Reading the interface of a minibinder against a Corynebacterium primase/polymerase

The starting design is a 93-residue minibinder that rests its second and third helices on a Corynebacterium protein containing a bifunctional DNA primase/polymerase N-terminal domain.

Target sequence: MTQTARWARADKKKPITPTGRPASSTDNSTWSRYRDVQQGAGDGYGVMLGGGLGCYDLDHCIDDGVVASWAVEFIGEIPEEIVFMERSVSGTGIHVFVEADETPGYRRGKVERYSRGRFIRVTGVRLEV

Starting binder: NKKLKEVKKKYKELKKKMKKKKEKYKNVKEVDEKTKKEIKKERSELYDELFYDFEDEIDEVVDDNEDLVDYLFNDLMGYFEGLFDMYEELFNQ

Co-folded model of the target and the binder:
Amino acid sequence: MTQTARWARADKKKPITPTGRPASSTDNSTWSRYRDVQQGAGDGYGVMLGGGLGCYDLDHCIDDGVVASWAVEFIGEIPEEIVFMERSVSGTGIHVFVEADETPGYRRGKVERYSRGRFIRVTGVRLEV
Amino acid sequence: NKKLKEVKKKYKELKKKMKKKKEKYKNVKEVDEKTKKEIKKERSELYDELFYDFEDEIDEVVDDNEDLVDYLFNDLMGYFEGLFDMYEELFNQ
């Protein structure tokens, strides 16, 4: 994950290069290496999905540090191999990064799943369920 | 309500825009490097409209309209993914 150029700085939710120019989750010529996004323009950094990396975005599933039972159940039923999990920027959601084939993204209630063409702002606030 | 009507209007506009892009390239076999750059820009602009503009619109109505929002977003996403695949075929000869 950190060994390929699939990273960008972030201006809120939007990807940018370390020098502040626009980056695109659908144009890998705009992506940066992990080491190049630890500092630079914007207020954070994130990862571009695709090429075997996907993410489930579970919304509003952490309340006062407690992970909701529906989210624990959902994560336990994820068929893909989990790479790592973290709290979202808001602190109330969970990003579950997975090894995944590229398929169309979708939304179902509080869960979104993407496996290409999307930038996910990363927090590094790891968690386990 | 007024916000829900705006969401439905944005959905229709974005879907129509994507259909126009699909028609533009449906019979094209290969593209040169200049056109590849234009397509990447078009794809990035469509992505921004879907994931930043449209998502902002639905945030105001999703709590009361979860099923409709899911339908509209998934329909647009499916169409966008079809365009993405078509563009990738053009890039790879």

Helix 2 runs past the target's Ser24 to Asp27 loop, Lys13, Lys14 and Arg118. Helix 3 follows the target from Pro104 to Gly109 and also reaches Arg116. All structures and binding outcomes here are computed, not measured. Each round alters the parent sequence, meaning the best design so far, and is judged against it. Substituted residues always belong to the binder.

Round 1 changes Ser44 to Lys in helix 2, where the serine hydrogen-bonds to the target's Ser24. The binder's predicted grip stays about as it was, so the parent stands. Lysine lies against Ser24 without the hydrogen bond, which suggests that bond is worth little or is easily offset.

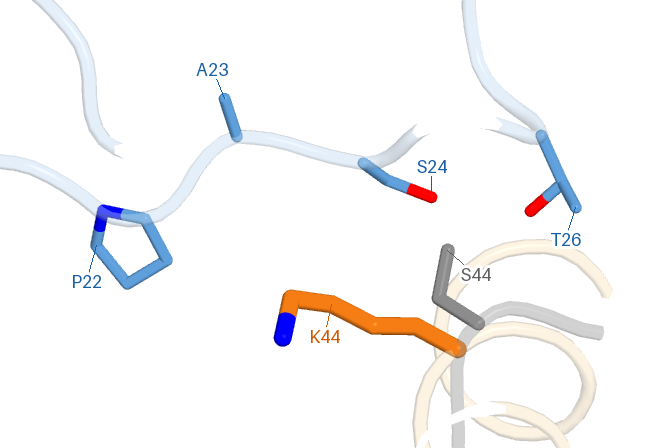
Ser44 to Lys near target Ser24 and Thr26, with the old side chain gray, the new one orange and target residues blue. In every panel, a dashed line is a polar contact in that particular model; only those that persist from model to model count as bonds in the text.

Round 2 tries Lys40 to His, replacing a helix 2 residue that forms a salt bridge with the target's Asp27. Were the binder to take this on, the expected result would be little change in binding, and it is not adopted. Histidine still touches Asp27 and hydrogen-bonds to it, apparently an adequate substitute for the charge pair.

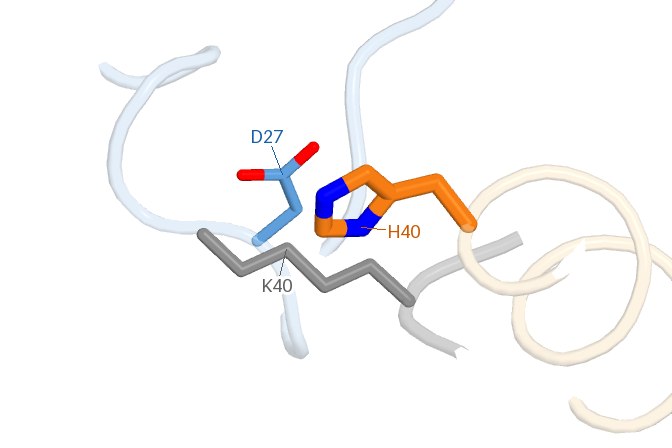
Lys40 to His beside target Asp27.

Round 3 combines Lys40 to His, again opposite the target's Asp27, with Tyr52 to Val. This helix 2 tyrosine lies against target Lys13 and Lys14 and hydrogen-bonds to the Lys13 backbone. The pair leaves the design a stronger predicted binder, and both substitutions enter the parent. His40 still touches Asp27, Val52 touches Lys13, and the binder's Asp56 gains a salt bridge to Lys13. Since His40 alone was neutral, valine probably makes the difference, perhaps by giving that lysine room to reach the aspartate.

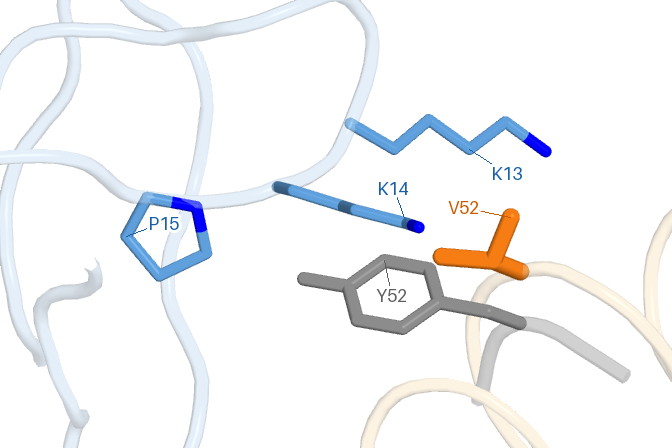
Tyr52 to Val beside target Lys13, Lys14 and Pro15.

Round 4 makes Asp48 to Leu and Phe51 to Ile in helix 2. The aspartate touches the target's Lys14, and the phenylalanine sits against its Tyr114 and Arg118. Together they weaken predicted affinity and are dropped. Leu48 still meets Lys14, while Ile51 keeps Arg118 but loses Tyr114. Either the lost ring or the lost negative charge beside a lysine could be responsible.

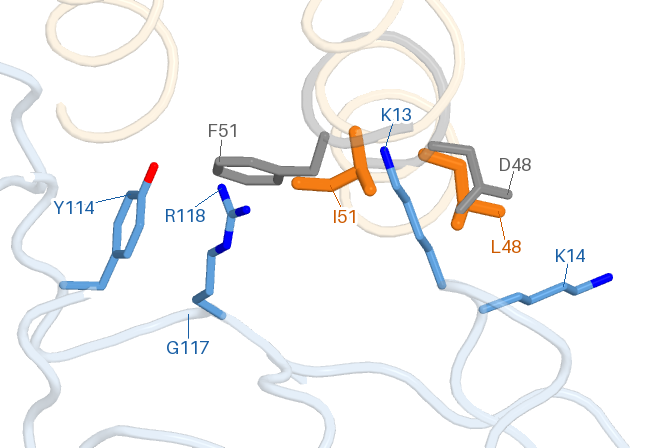
Phe51 to Ile and Asp48 to Leu near target Lys14, Tyr114 and Arg118.

Round 5 changes Tyr47 to Arg. This helix 2 tyrosine rests on the target's Arg118 and hydrogen-bonds to the backbone of its Phe119. The modelled grip loosens sharply, and tyrosine stays. No reliable bound arrangement emerges, so there are no new contacts to read. Plausibly the site needs a ring that both covers Arg118 and reaches the backbone, and a positive charge would suit it poorly.

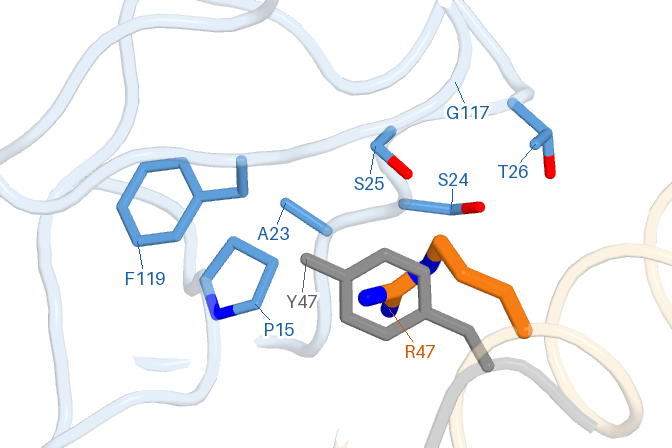
Tyr47 to Arg near target Ser25, Gly117 and Phe119.

Round 6 pairs Tyr47 to His with Ile58 to Lys, also in helix 2. Tyr47 holds the target's Arg118 and Phe119 as before, while Ile58 only grazes its Arg107. Taking these on would bring a large predicted loss of binding, so the parent is unchanged. Again the model cannot place the binder with confidence. Histidine may be too short for tyrosine's job, though a lysine near Arg107 could also hurt.

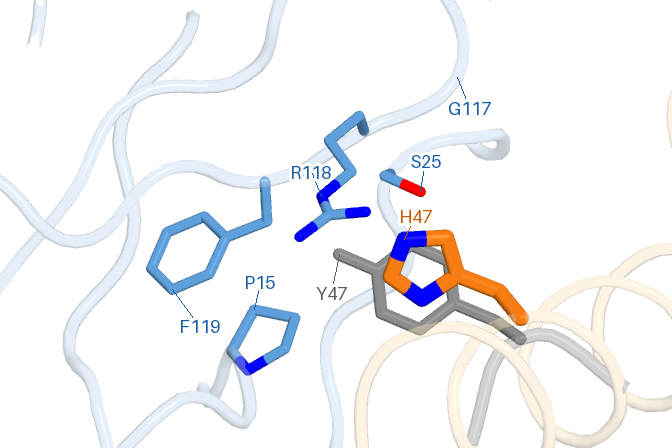
Tyr47 to His near target Ser25, Arg118 and Phe119.

Round 7 shortens Glu81 to Asp in helix 3. The glutamate touches the target's Pro104, hydrogen-bonds to its Gly105 backbone and forms a salt bridge with its Arg116. This makes for a stronger binder in the prediction and becomes the new parent. Aspartate keeps Pro104 and the salt bridge, although the Gly105 bond goes, as does the contact of binder Val52 with target Lys13. The contacts do not explain the gain, but a shorter acid may pair with Arg116 at less cost in flexibility.

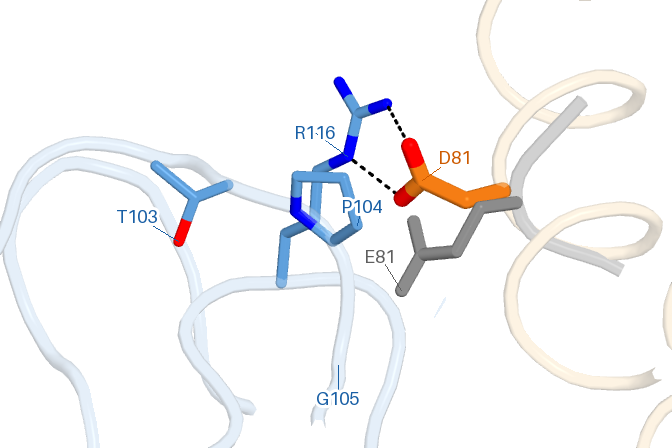
Glu81 to Asp among target Pro104, Gly105 and Arg116.

Round 8 tests Phe80 to Val in helix 3, where the ring just brushes the target's Gly117. It greatly weakens computed affinity and is discarded. Valine makes no consistent target contact, and the binder's Glu66 and Met77 lose touch with target Gly109 and Tyr114 respectively. The large ring may help seat the helix more than its light contact implies.

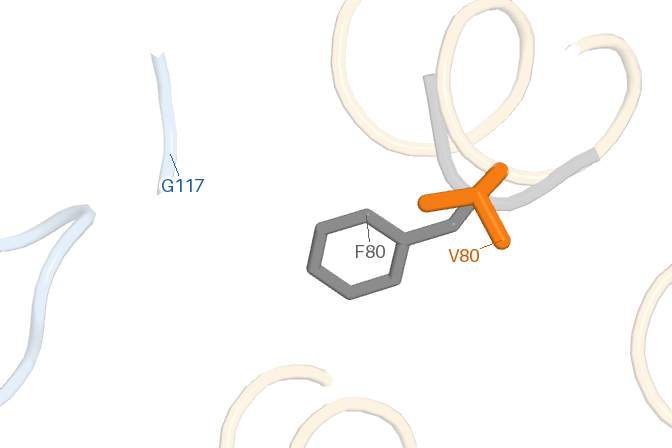
Phe80 to Val opposite target Gly117.

Round 9 brings Asp70 to His and Asp81 to Tyr in helix 3. Asp70 lies against the target's Arg107 and Arg108, forming a salt bridge with the former and a hydrogen bond to the Gly109 backbone. Asp81 touches target Pro104 and pairs with Arg116. The predicted hold loosens, and neither is kept. His70 retains the Gly109 bond and Tyr81 bonds to the Arg116 backbone, but both positions lose their salt bridges. Extra packing seems not to repay the lost charges, even with the binder's Asp59 now reaching Arg107.

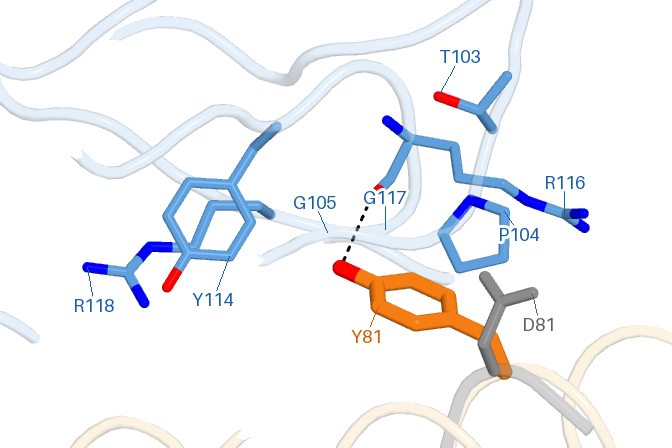
Asp81 to Tyr near target Pro104, Gly105 and Arg116.

Round 10 reverses a helix 2 charge with Glu55 to Lys. The glutamate forms salt bridges with the target's Lys13 and Arg118 but sits near its Glu112. With this substitution, binding would be expected to stay about level, so the parent remains. Lysine pairs with Glu112 but now has target Arg107 and Arg118 as neighbors. In this mixed patch, either charge seems to buy attraction at the price of repulsion.

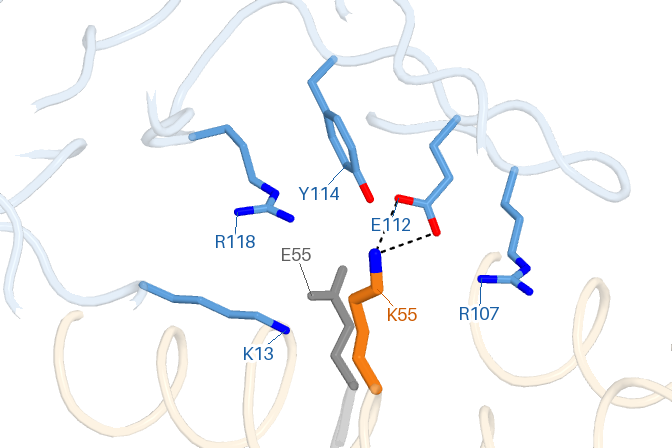
Glu55 to Lys among target Lys13, Arg107, Glu112 and Arg118.

Round 11 introduces Phe73 to Arg and Asp85 to Lys in helix 3. The phenylalanine lies on the target's Arg107, and the aspartate pairs with its Arg116. They leave a far weaker predicted binder and are set aside. No trustworthy complex is found. Each puts a positive charge opposite a target arginine, so repulsion is a likely cause, though the blame cannot be divided.

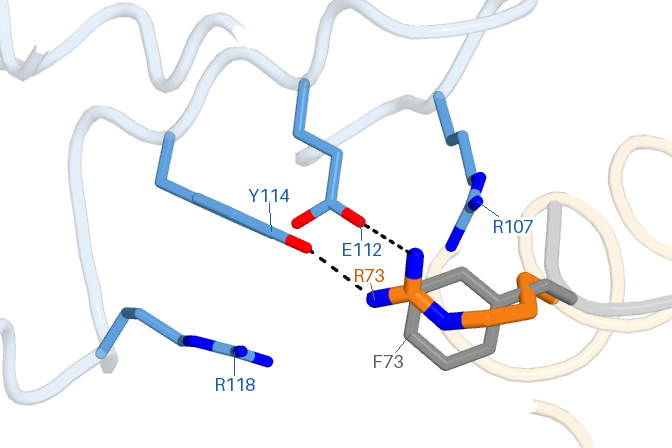
Phe73 to Arg near target Arg107, Tyr114 and Arg118.

Round 12 changes Phe80 to Tyr, at the ring that lightly touches the target's Gly117. Predicted affinity improves greatly, and Tyr80 joins the parent. The residue now hydrogen-bonds to the Gly117 backbone, which glycine's lack of a side chain leaves accessible. Tyrosine seems to keep the bulk that valine lacked while adding a hydroxyl to anchor it.

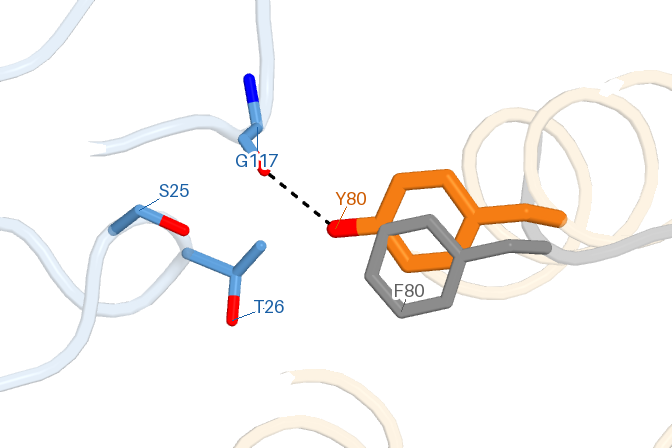
Phe80 to Tyr near target Ser25, Thr26 and Gly117.

Round 13 combines Ser44 to Lys with Asp85 to Asn. The serine now only skims the target's Ser24, and the aspartate has its salt bridge to target Arg116. The modelled grip is essentially unchanged, and the parent stays. Lys44 touches Ser24 and bonds to the target's Ala23 backbone, while Asn85 hydrogen-bonds to Arg116. A neutral polar group may suffice at 85, unless the two effects cancel.

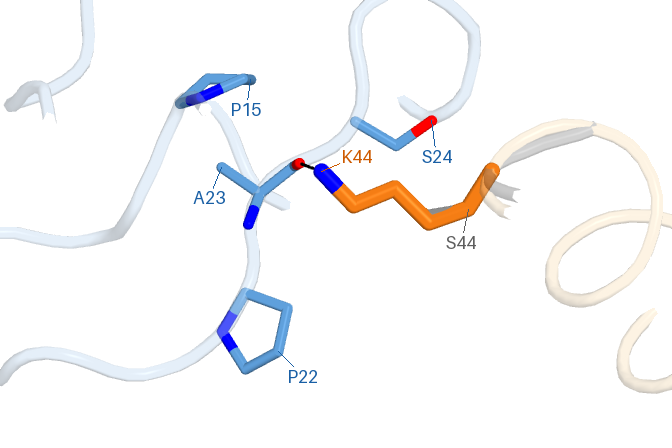
Ser44 to Lys beside target Pro22, Ala23 and Ser24.

Round 14 tries Tyr47 to Leu with Phe73 to Tyr. Tyr47 contacts the target's Ser25 and Arg118 and bonds to its Phe119 backbone, while Phe73 lies against its Arg107 and Tyr114. Adopting them would mean a large loss of predicted binding, so both are left behind. Tyr73 keeps its contacts and adds a hydrogen bond to Tyr114, but Leu47 loses Arg118 and Phe119 and only grazes its surroundings. Leucine is the likelier culprit, in line with the other replacements at 47, though it is not tested alone.

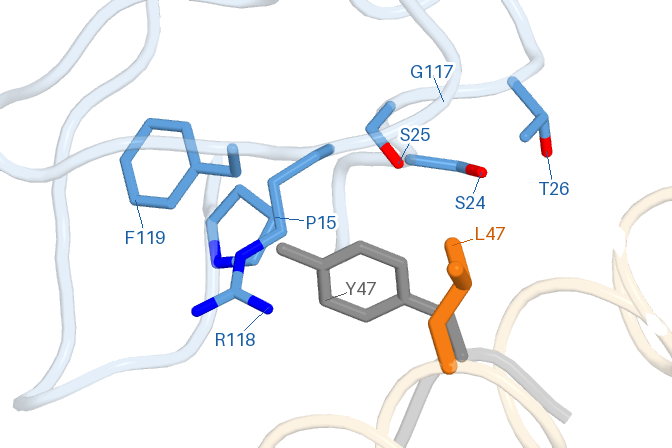
Tyr47 to Leu near target Ser25, Arg118 and Phe119.

Round 15 makes Asp81 to Asn and Phe84 to Met in helix 3. Asp81 touches the target's Pro104 and holds its Arg116 by a salt bridge and a backbone hydrogen bond. Phe84 covers target Thr26, Arg116 and Gly117. The result is a much weaker binder by prediction, and it goes no further. Asn81 hardly engages the target, Met84 keeps only Thr26, and the binder's Tyr80 loses its Gly117 bond. The acid and ring probably secure this corner together, but their shares are unknown.

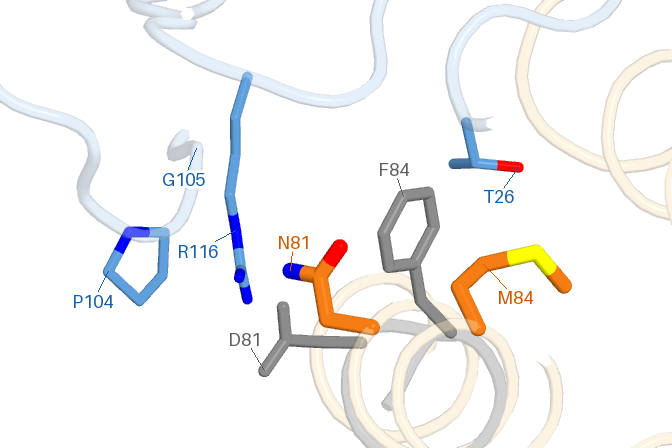
Phe84 to Met and Asp81 to Asn near target Thr26, Pro104 and Arg116, with the old binder laid onto the new pose.

Round 16 substitutes Val69 to Glu and Asp70 to Phe in helix 3. Val69 touches the target's Arg107, which Asp70 holds by a salt bridge while also contacting Arg108 and bonding to the Gly109 backbone. Computed affinity falls steeply, and the parent is retained. Glu69 and the binder's Glu55 and Asp59 all gain salt bridges to Arg107, but Phe70 touches only Arg108. More charge pairs apparently cannot replace the original fit, perhaps because the Gly109 bond, which histidine preserved, is gone.

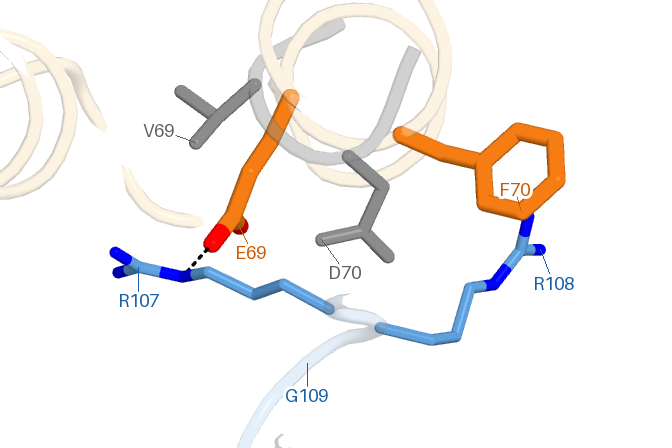
Asp70 to Phe and Val69 to Glu beside target Arg107, Arg108 and Gly109.

Round 17 changes Asn65 to Leu, in a binder loop position with no consistent target contact. The predicted grip becomes much looser, so asparagine stays. Leucine makes no steady contact either. Elsewhere the binder's Val69 leaves target Arg107 while a few other contacts appear, which does not explain so large a drop. Asparagine may help shape the turn into helix 3.

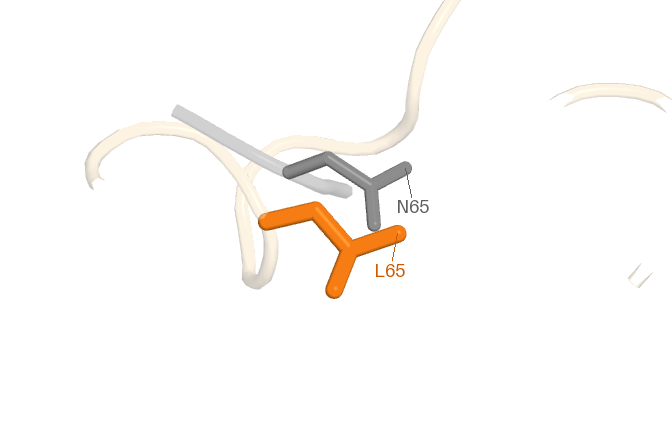
Asn65 to Leu, with no target residue close enough to draw.

Round 18 tests Asn74 to Asp in helix 3. The asparagine lies against the target's Tyr106 and hydrogen-bonds to its Arg107 backbone. Were this carried forward, the model expects a large loss of binding, so it is not. Aspartate keeps a bond to that backbone and gains a salt bridge with target Arg108, but loses Tyr106, and the binder's Val69 slips off Arg107. A neutral amide may suit this strand better because it can donate as well as accept hydrogen bonds and costs less to bury.

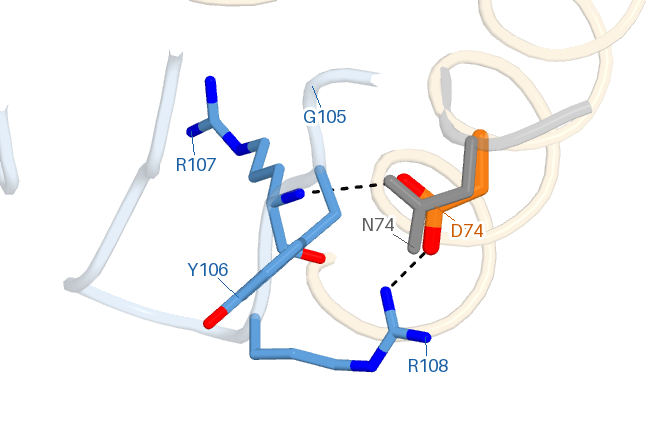
Asn74 to Asp beside target Tyr106, Arg107 and Arg108.

The best design overall is the one from round 12, carrying Lys40 to His, Tyr52 to Val, Phe80 to Tyr and Glu81 to Asp. Its modelled interface is confident, and it is predicted to bind far better than the start.

Final binder: NKKLKEVKKKYKELKKKMKKKKEKYKNVKEVDEKTKKEIHKERSELYDELFVDFEDEIDEVVDDNEDLVDYLFNDLMGYYDGLFDMYEELFNQ

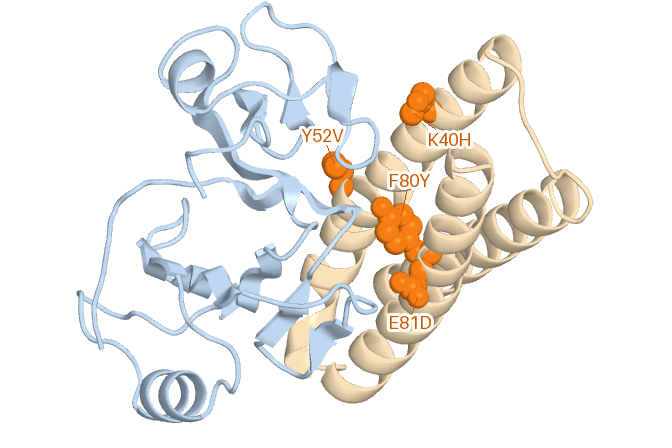
The whole final complex, with the target pale blue, the binder pale orange and the side chains that differ from the start as orange spheres.

Against this target, the predictions favor tyrosines at binder positions 47 and 80, bonding to the target backbone at Phe119 and Gly117. They favor a short acid at 81 facing Arg116, a neutral amide at 74 along the Tyr106 and Arg107 strand, and a compact valine at 52 near Lys13. Aspartate at 70 and rings at 51, 73 and 84 also look worth keeping around the target's arginines, though that evidence comes from paired substitutions. Positions 40, 44 and 55 tolerate the alternatives tried, and 85 may accept a neutral polar residue.

The predictions argue against shrinking the aromatic anchors, adding positive charge opposite the target's arginines without a nearby acid to compensate, and trading a close fit for an extra salt bridge. They also favor leaving the binder's Asn65 in place, even though it has no steady contact with the target.